# Exploring a minibinder against a CENP-V/GFA domain protein

The starting design is a minibinder of 64 residues that lays two helices against its target, a bacterial CENP-V/GFA domain-containing protein. All structures and all reported gains, losses and neutral effects are computational estimates, not measurements.

Target sequence: MPLYEGRCHCGALTLSYTTASEPGAIQPRACDCSYCTRQGAMYVSDPAGSLSLAGEPRIYRQGEERAEFLSCGRCGVLLAVVHQQRGAVNVRCLERFAEFGSPVAVSPQQLSADEKVARWLANWTPLL

Starting binder: MSAKETEYLYNKMERRLYPRYGARFHRIAYRVLMRLIKETGKSLEELEEMFEEWFLELAEEEAQ

Co-folded model of the target and the binder:
Amino acid sequence: MPLYEGRCHCGALTLSYTTASEPGAIQPRACDCSYCTRQGAMYVSDPAGSLSLAGEPRIYRQGEERAEFLSCGRCGVLLAVVHQQRGAVNVRCLERFAEFGSPVAVSPQQLSADEKVARWLANWTPLL
Amino acid sequence: MSAKETEYLYNKMERRLYPRYGARFHRIAYRVLMRLIKETGKSLEELEEMFEEWFLELAEEEAQ
């Protein structure tokens, strides 16, 4: 299964993401919420893949404190969003980002709390 | 359904169904969950039965 490596700007926080998808088939999801747009963040995930982080992230909880945004405590760059041992990767931090497909706009903020959880469970990547 | 019940049900159904359906499980399970979230007055056991029934239905439809 292909492995994609990523890091923050300073290197103190890194991640490894696995997915069966080839780079050109990976379509980042551009979330329209105010936090994600200010970050310029776009996400990928694969419920059949894996995600691991190395380093000590700073955690920012958003909404009803259900989603946790993991950034580098040293340089501030956002790497991932997580919930209950599943996560999505900010593709801006992946070294092969330029090879990925065109982003698609998504608006998860329109979902109810229960619908968001269902979306995360079904689409986000298991954390190792 | 509560978020905790949703997580419990999803994980249980994944263990049961993923061995047969692989990655298809997640796509189909999402469609099932979006319907089940609207159910009220059901026990967790009833929700499990509905999940599997609807899942198998949707899986069969995909095969056609």

On the binder's first helix, E7 hydrogen-bonds to target H83 and touches Q84 and L121. Binder Y10 rests on target L121 and A122, with a hydrogen bond to the L121 backbone, while binder E14 forms a salt bridge with target R86. On the second helix, H26 meets target P47, and Y30, L33, M34 and I37 line a helical stretch of the target running from D114 to A122.

Each mutant is built on the running best and compared with it.

## Y10Q and M34A

Is this double mutant expected to bind less well than the starting design? Yes, weaker binding is predicted. It gives up both the ring lying on target L121 and A122 and the methionine touching target E115. No reliable binding pose emerges, and the two mutations cannot be judged separately. Both are dropped.

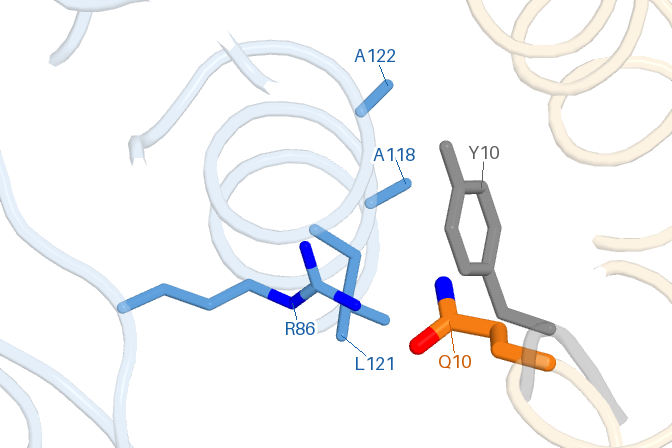
Y10Q overlaid on the earlier pose near target R86, A118, L121 and A122, with the old side chain gray, the new one orange and target residues blue. Only one of the repeated predictions is pictured each time, with dashes for its possible hydrogen bonds; the text goes by what most predictions agree on, which may be fewer bonds.

## H26F

Does H26F lose predicted affinity for the target? Yes, a loss is predicted. Histidine rests against target P47, and although phenylalanine also offers a flat ring, the mutant cannot be placed with confidence. Histidine's smaller size or its polar nitrogens may matter here.

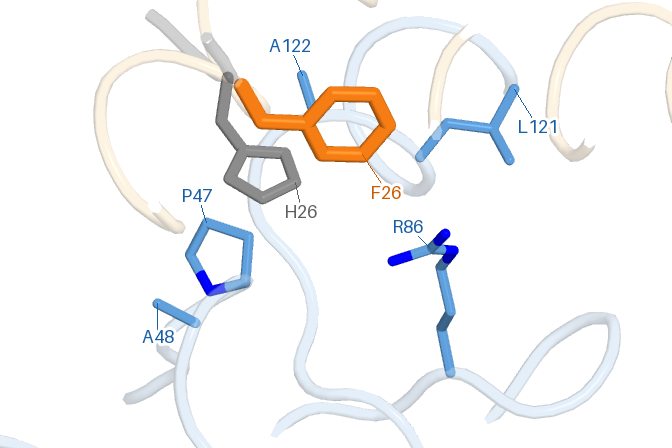
H26F overlaid on the earlier pose, with target P47, A48, R86, L121 and A122.

## E14Y

Following E14Y, how does the binder compare with the running best? It is predicted to bind comparably. The salt bridge to target R86 disappears and tyrosine finds no lasting partner, which suggests that the charge pair is dispensable in this setting. With nothing gained, E14 stays.

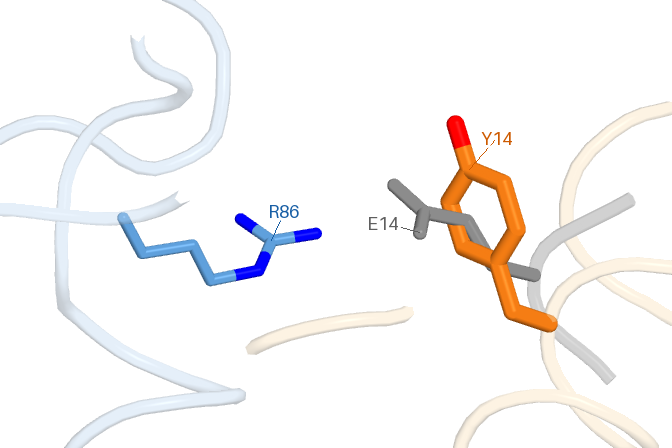
E14Y beside target R86.

## Y10N

Is it true that Y10N and the running best are predicted to bind about equally? No, the mutant is expected to bind worse, and its position on the target is uncertain. Asparagine can form hydrogen bonds, but it is short and polar, probably a poor substitute for a ring covering target L121 and A122.

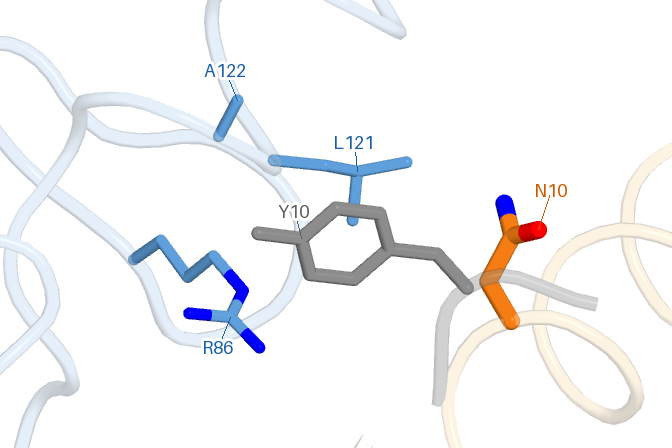
Y10N overlaid on the earlier pose, with target R86, L121 and A122.

## Y10V

Is Y10V favourable or unfavourable for binding? The prediction is unfavourable, again without a dependable pose. Valine is nonpolar, like target L121 and A122, but it likely lacks the reach and broad face that tyrosine brings to them. The starting design remains the running best.

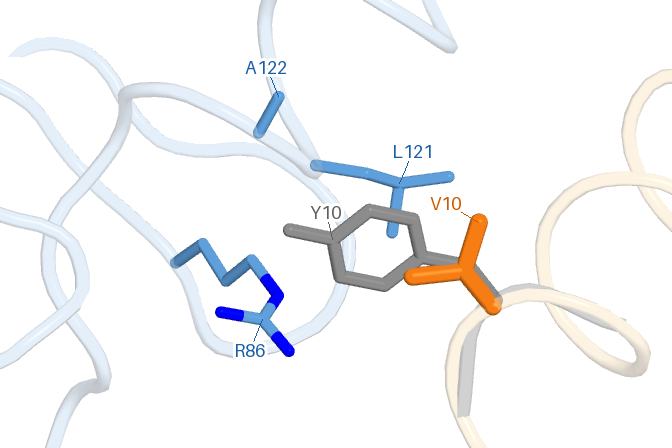
Y10V overlaid on the earlier pose, with target R86, L121 and A122.

## Y10F

Is Y10F likely to hurt the interaction? No, it is predicted to help greatly. Phenylalanine keeps the contacts with target L121 and A122 while giving up the backbone hydrogen bond, and binder Y18 now touches target A48. The ring thus appears more important than the hydroxyl, though the contacts do not fully explain so large a gain. Y10F becomes the running best.

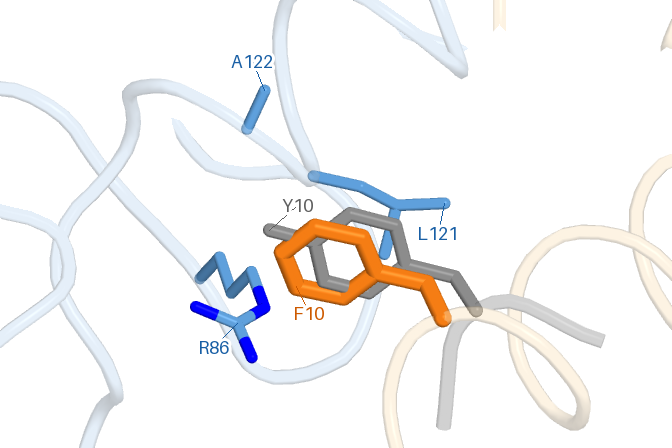
Y10F with target R86, L121 and A122.

## H26V

Is H26V expected to bind less well than the running best? Yes, far weaker binding is predicted, and no trustworthy pose is found. A short, branched valine probably cannot reproduce the way histidine sits against target P47.

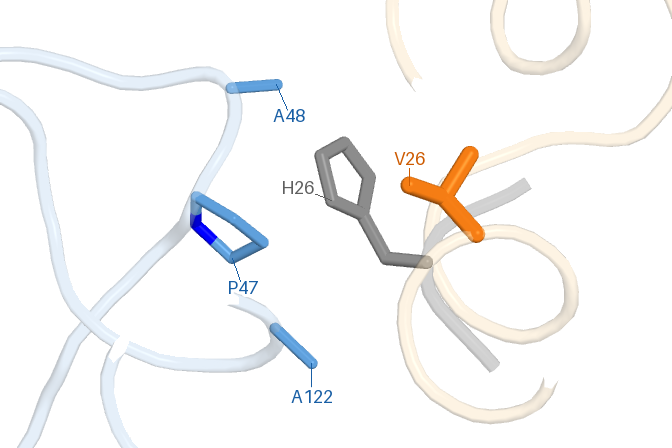
H26V overlaid on the earlier pose, with target P47, A48 and A122.

## E14V

Does E14V lose predicted affinity? Yes, computed affinity falls. Valine gives up the salt bridge to target R86 and makes no steady contact of its own. Tyrosine loses the same bridge at no apparent cost, so the contacts alone do not explain this. Valine's branching close to the backbone, which suits helices poorly, may contribute.

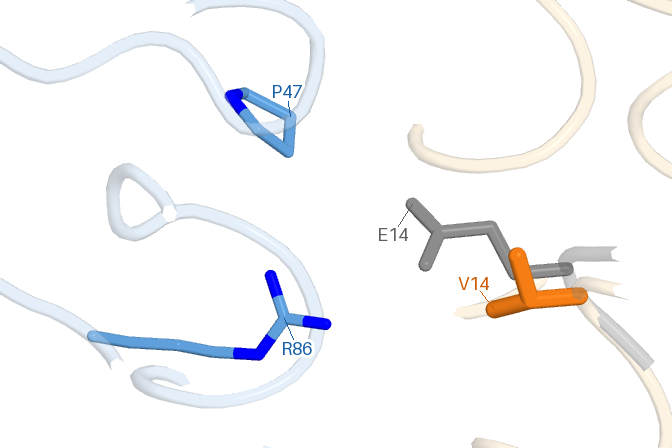
E14V with target P47 and R86.

## A3V and T6V

Following A3V and T6V, how does the binder compare? It is predicted to bind better. Where alanine only grazes target V117, V3 nestles against R66, A113 and V117. Position 6 trades threonine's contact with target L121 for valine's with D114 and A118. Binder E7 adds a hydrogen bond to target Q84 and a contact with V117, while binder Y18 leaves target A48.

The added nonpolar surface plausibly seats this end of the helix more snugly, but neither mutation can be credited alone. Both are carried forward.

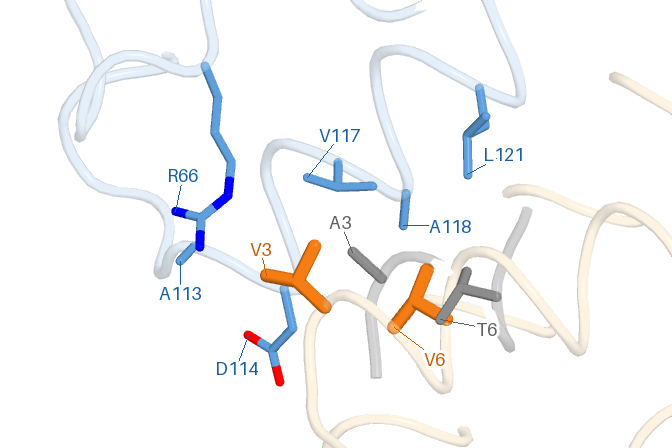
A3V and T6V with target R66, A113, D114, V117, A118 and L121.

## H26D

Is it true that H26D and the running best are predicted to bind about equally? No, the mutant is expected to bind far worse, with no clear placement on the target. Aspartate replaces the ring against target P47 with a short, negatively charged group, for which proline offers no compensating charge.

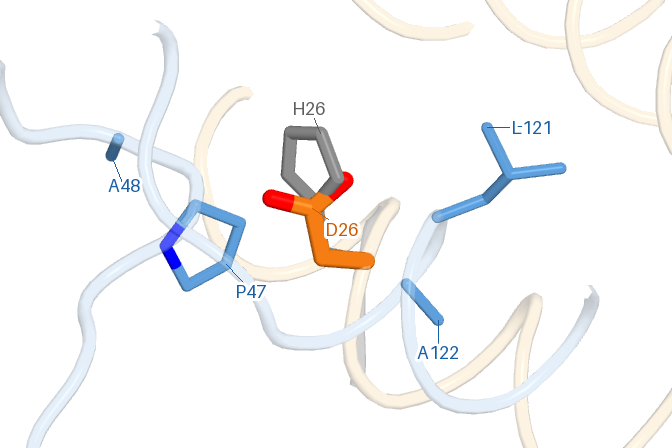
H26D overlaid on the earlier pose, with target P47, A48, L121 and A122.

## A23L

Is A23L favourable or unfavourable? It is predicted to be strongly unfavourable. Alanine only brushes target A48, whereas leucine presses against it, so the contacts by themselves do not account for the drop. One possibility is that the larger side chain crowds this target loop.

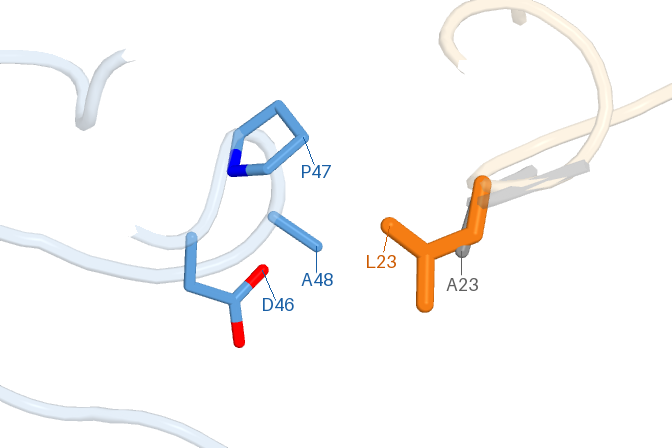
A23L with target D46, P47 and A48.

## H26L

Is H26L likely to hurt the interaction? Yes, the predicted damage is large. Leucine still touches target P47, so merely keeping that contact is not enough. Since phenylalanine, valine and aspartate also fall short, the site may need histidine's particular combination of a compact ring and polarity.

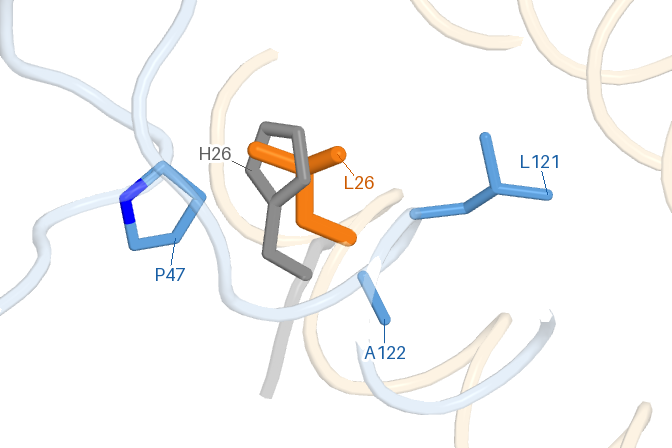
H26L with target P47, L121 and A122.

## I37K

Is I37K expected to bind less well? Yes, much weaker binding is predicted. Isoleucine lies against target D114 and E115. Lysine keeps touching E115 and forms a salt bridge with it, but lets go of D114, which binder V3 now contacts. An exposed charge pair competes with water and may be worth less than isoleucine's close nonpolar fit.

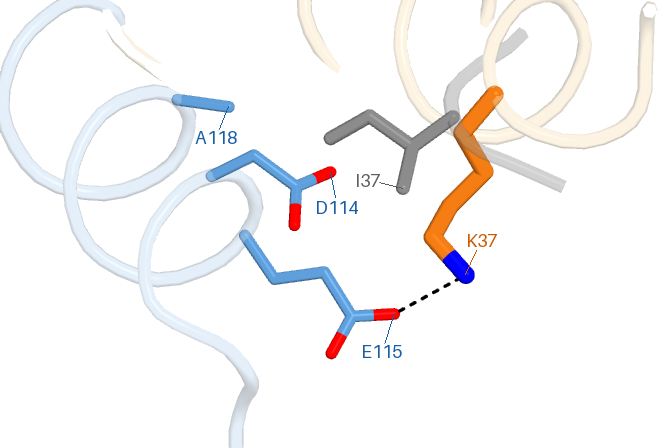
I37K with target D114, E115 and A118.

## I37H

Does I37H lose predicted affinity? Yes, it is predicted to lose a great deal. Histidine touches and hydrogen-bonds to both target D114 and E115. Elsewhere, however, binder V3 loses target R66, and binder E7 loses its hydrogen bonds to target H83 and Q84. The new polar contacts may come at the price of shifting the first helix. I37 stays.

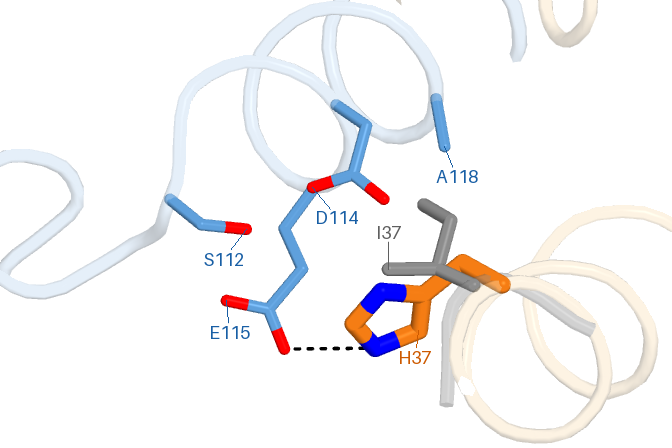
I37H with target S112, D114, E115 and A118.

## N11F

Following N11F, how does the binder compare? It is predicted to bind better. Asparagine has no stable partner, while phenylalanine reaches target Q84 and L121. Its neighbours gain contacts too: V6 with target V117, E7 with Q84, and F10 with R86. The new ring likely extends the nonpolar cover around target L121, and N11F joins the running best.

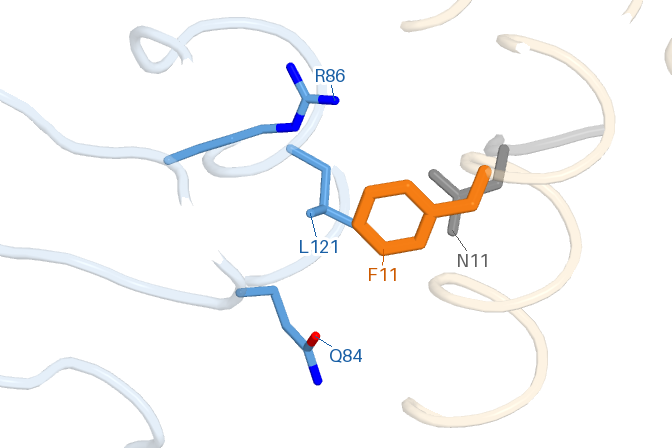
N11F with target Q84, R86 and L121.

## E7F

Is it true that E7F and the running best are predicted to bind about equally? No, the mutant is expected to bind far worse. Phenylalanine keeps target V117 and L121 and reaches W120, but loses Q84 and the hydrogen bond to H83. Although binder Y18 regains target A48, V3 slips off target R66, and F10 off R86 and A122. The bulky ring seems to remove a polar anchor and unsettle its neighbours.

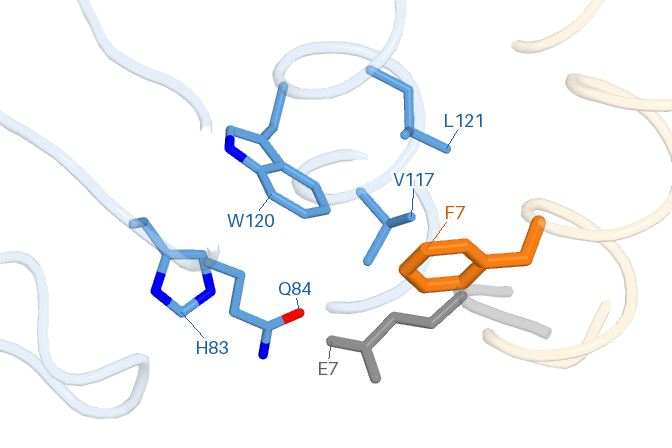
E7F with target H83, Q84, V117, W120 and L121.

## F10I

Is F10I favourable or unfavourable? The prediction is strongly unfavourable, and the pose becomes uncertain. Isoleucine is very hydrophobic, but it lacks the flat face that phenylalanine spreads across target R86, L121 and A122. As with valine, nonpolar character alone appears insufficient.

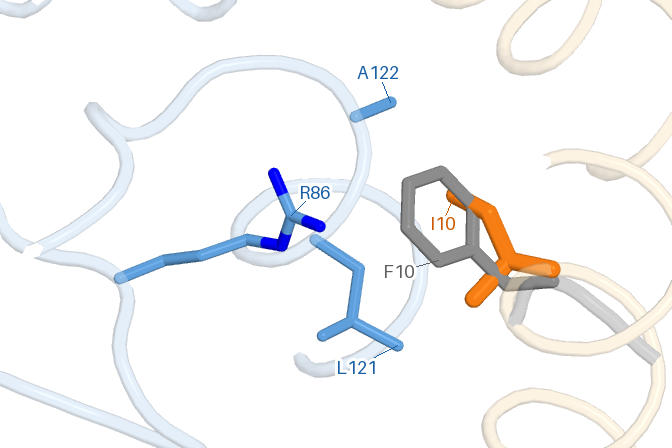
F10I overlaid on the earlier pose, with target R86, L121 and A122.

## F10Y

Is F10Y likely to hurt the interaction? No, predicted binding stays about the same. Tyrosine keeps target L121 and A122 and restores the hydrogen bond to the L121 backbone, but loses R86. Phenylalanine's large earlier advantage thus seems to depend on the surrounding residues, which now include V3, V6 and F11. F10 is retained.

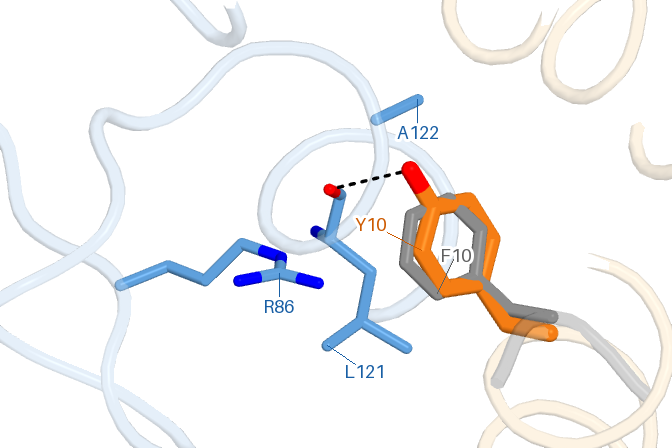
F10Y with target R86, L121 and A122.

## V6R

Is V6R expected to bind less well? Yes, far weaker binding is predicted. Arginine forms a salt bridge with target D114 but gives up valine's close fit against D114, V117 and A118. Binder F11 gains target R86, yet V3 loses R66, A113 and V117. The long, charged side chain probably pushes this end of the helix away.

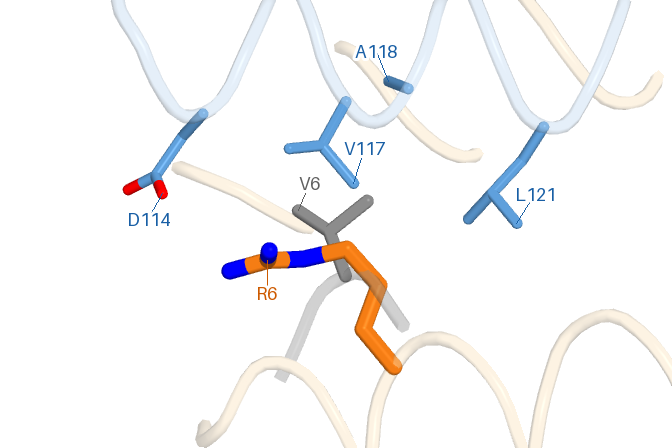
V6R with target D114, V117, A118 and L121.

## The best design and what the target wants

The overall best carries A3V, T6V, Y10F and N11F. It is predicted to bind far better than the starting design, and its interface is modelled with confidence.

Final binder: MSVKEVEYLFFKMERRLYPRYGARFHRIAYRVLMRLIKETGKSLEELEEMFEEWFLELAEEEAQ

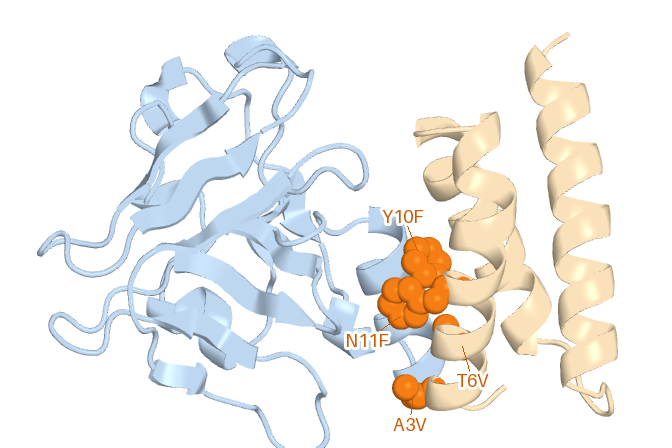
The whole final complex, with the target pale blue, the binder pale orange and side chains that differ from the start shown as orange spheres.

The predictions favor nonpolar cover along the target's helical stretch from A113 to A122. Binder position 10 needs an aromatic ring over target L121 and A122, with phenylalanine and tyrosine comparable in the final setting. Phenylalanine at position 11 extends that cover to target Q84, and valines at positions 3 and 6, introduced together, suit the surface around target V117. Binder Y30, L33 and M34 also line this stretch, but none is tested alone.

At the edges, the predictions favor keeping binder E7 against target H83, histidine at position 26 against target P47, a small residue at position 23 beside target A48, and isoleucine at position 37 against target D114 and E115. Binder E14 pairs with target R86, though tyrosine is tolerated there and valine is not.

They argue against non-aromatic residues at position 10, phenylalanine at position 7, leucine at position 23, and the charged or polar replacements tried at positions 6 and 37. Target D114 and E115 do accept new salt bridges and hydrogen bonds, but in these models a compact nonpolar side chain serves better beside them.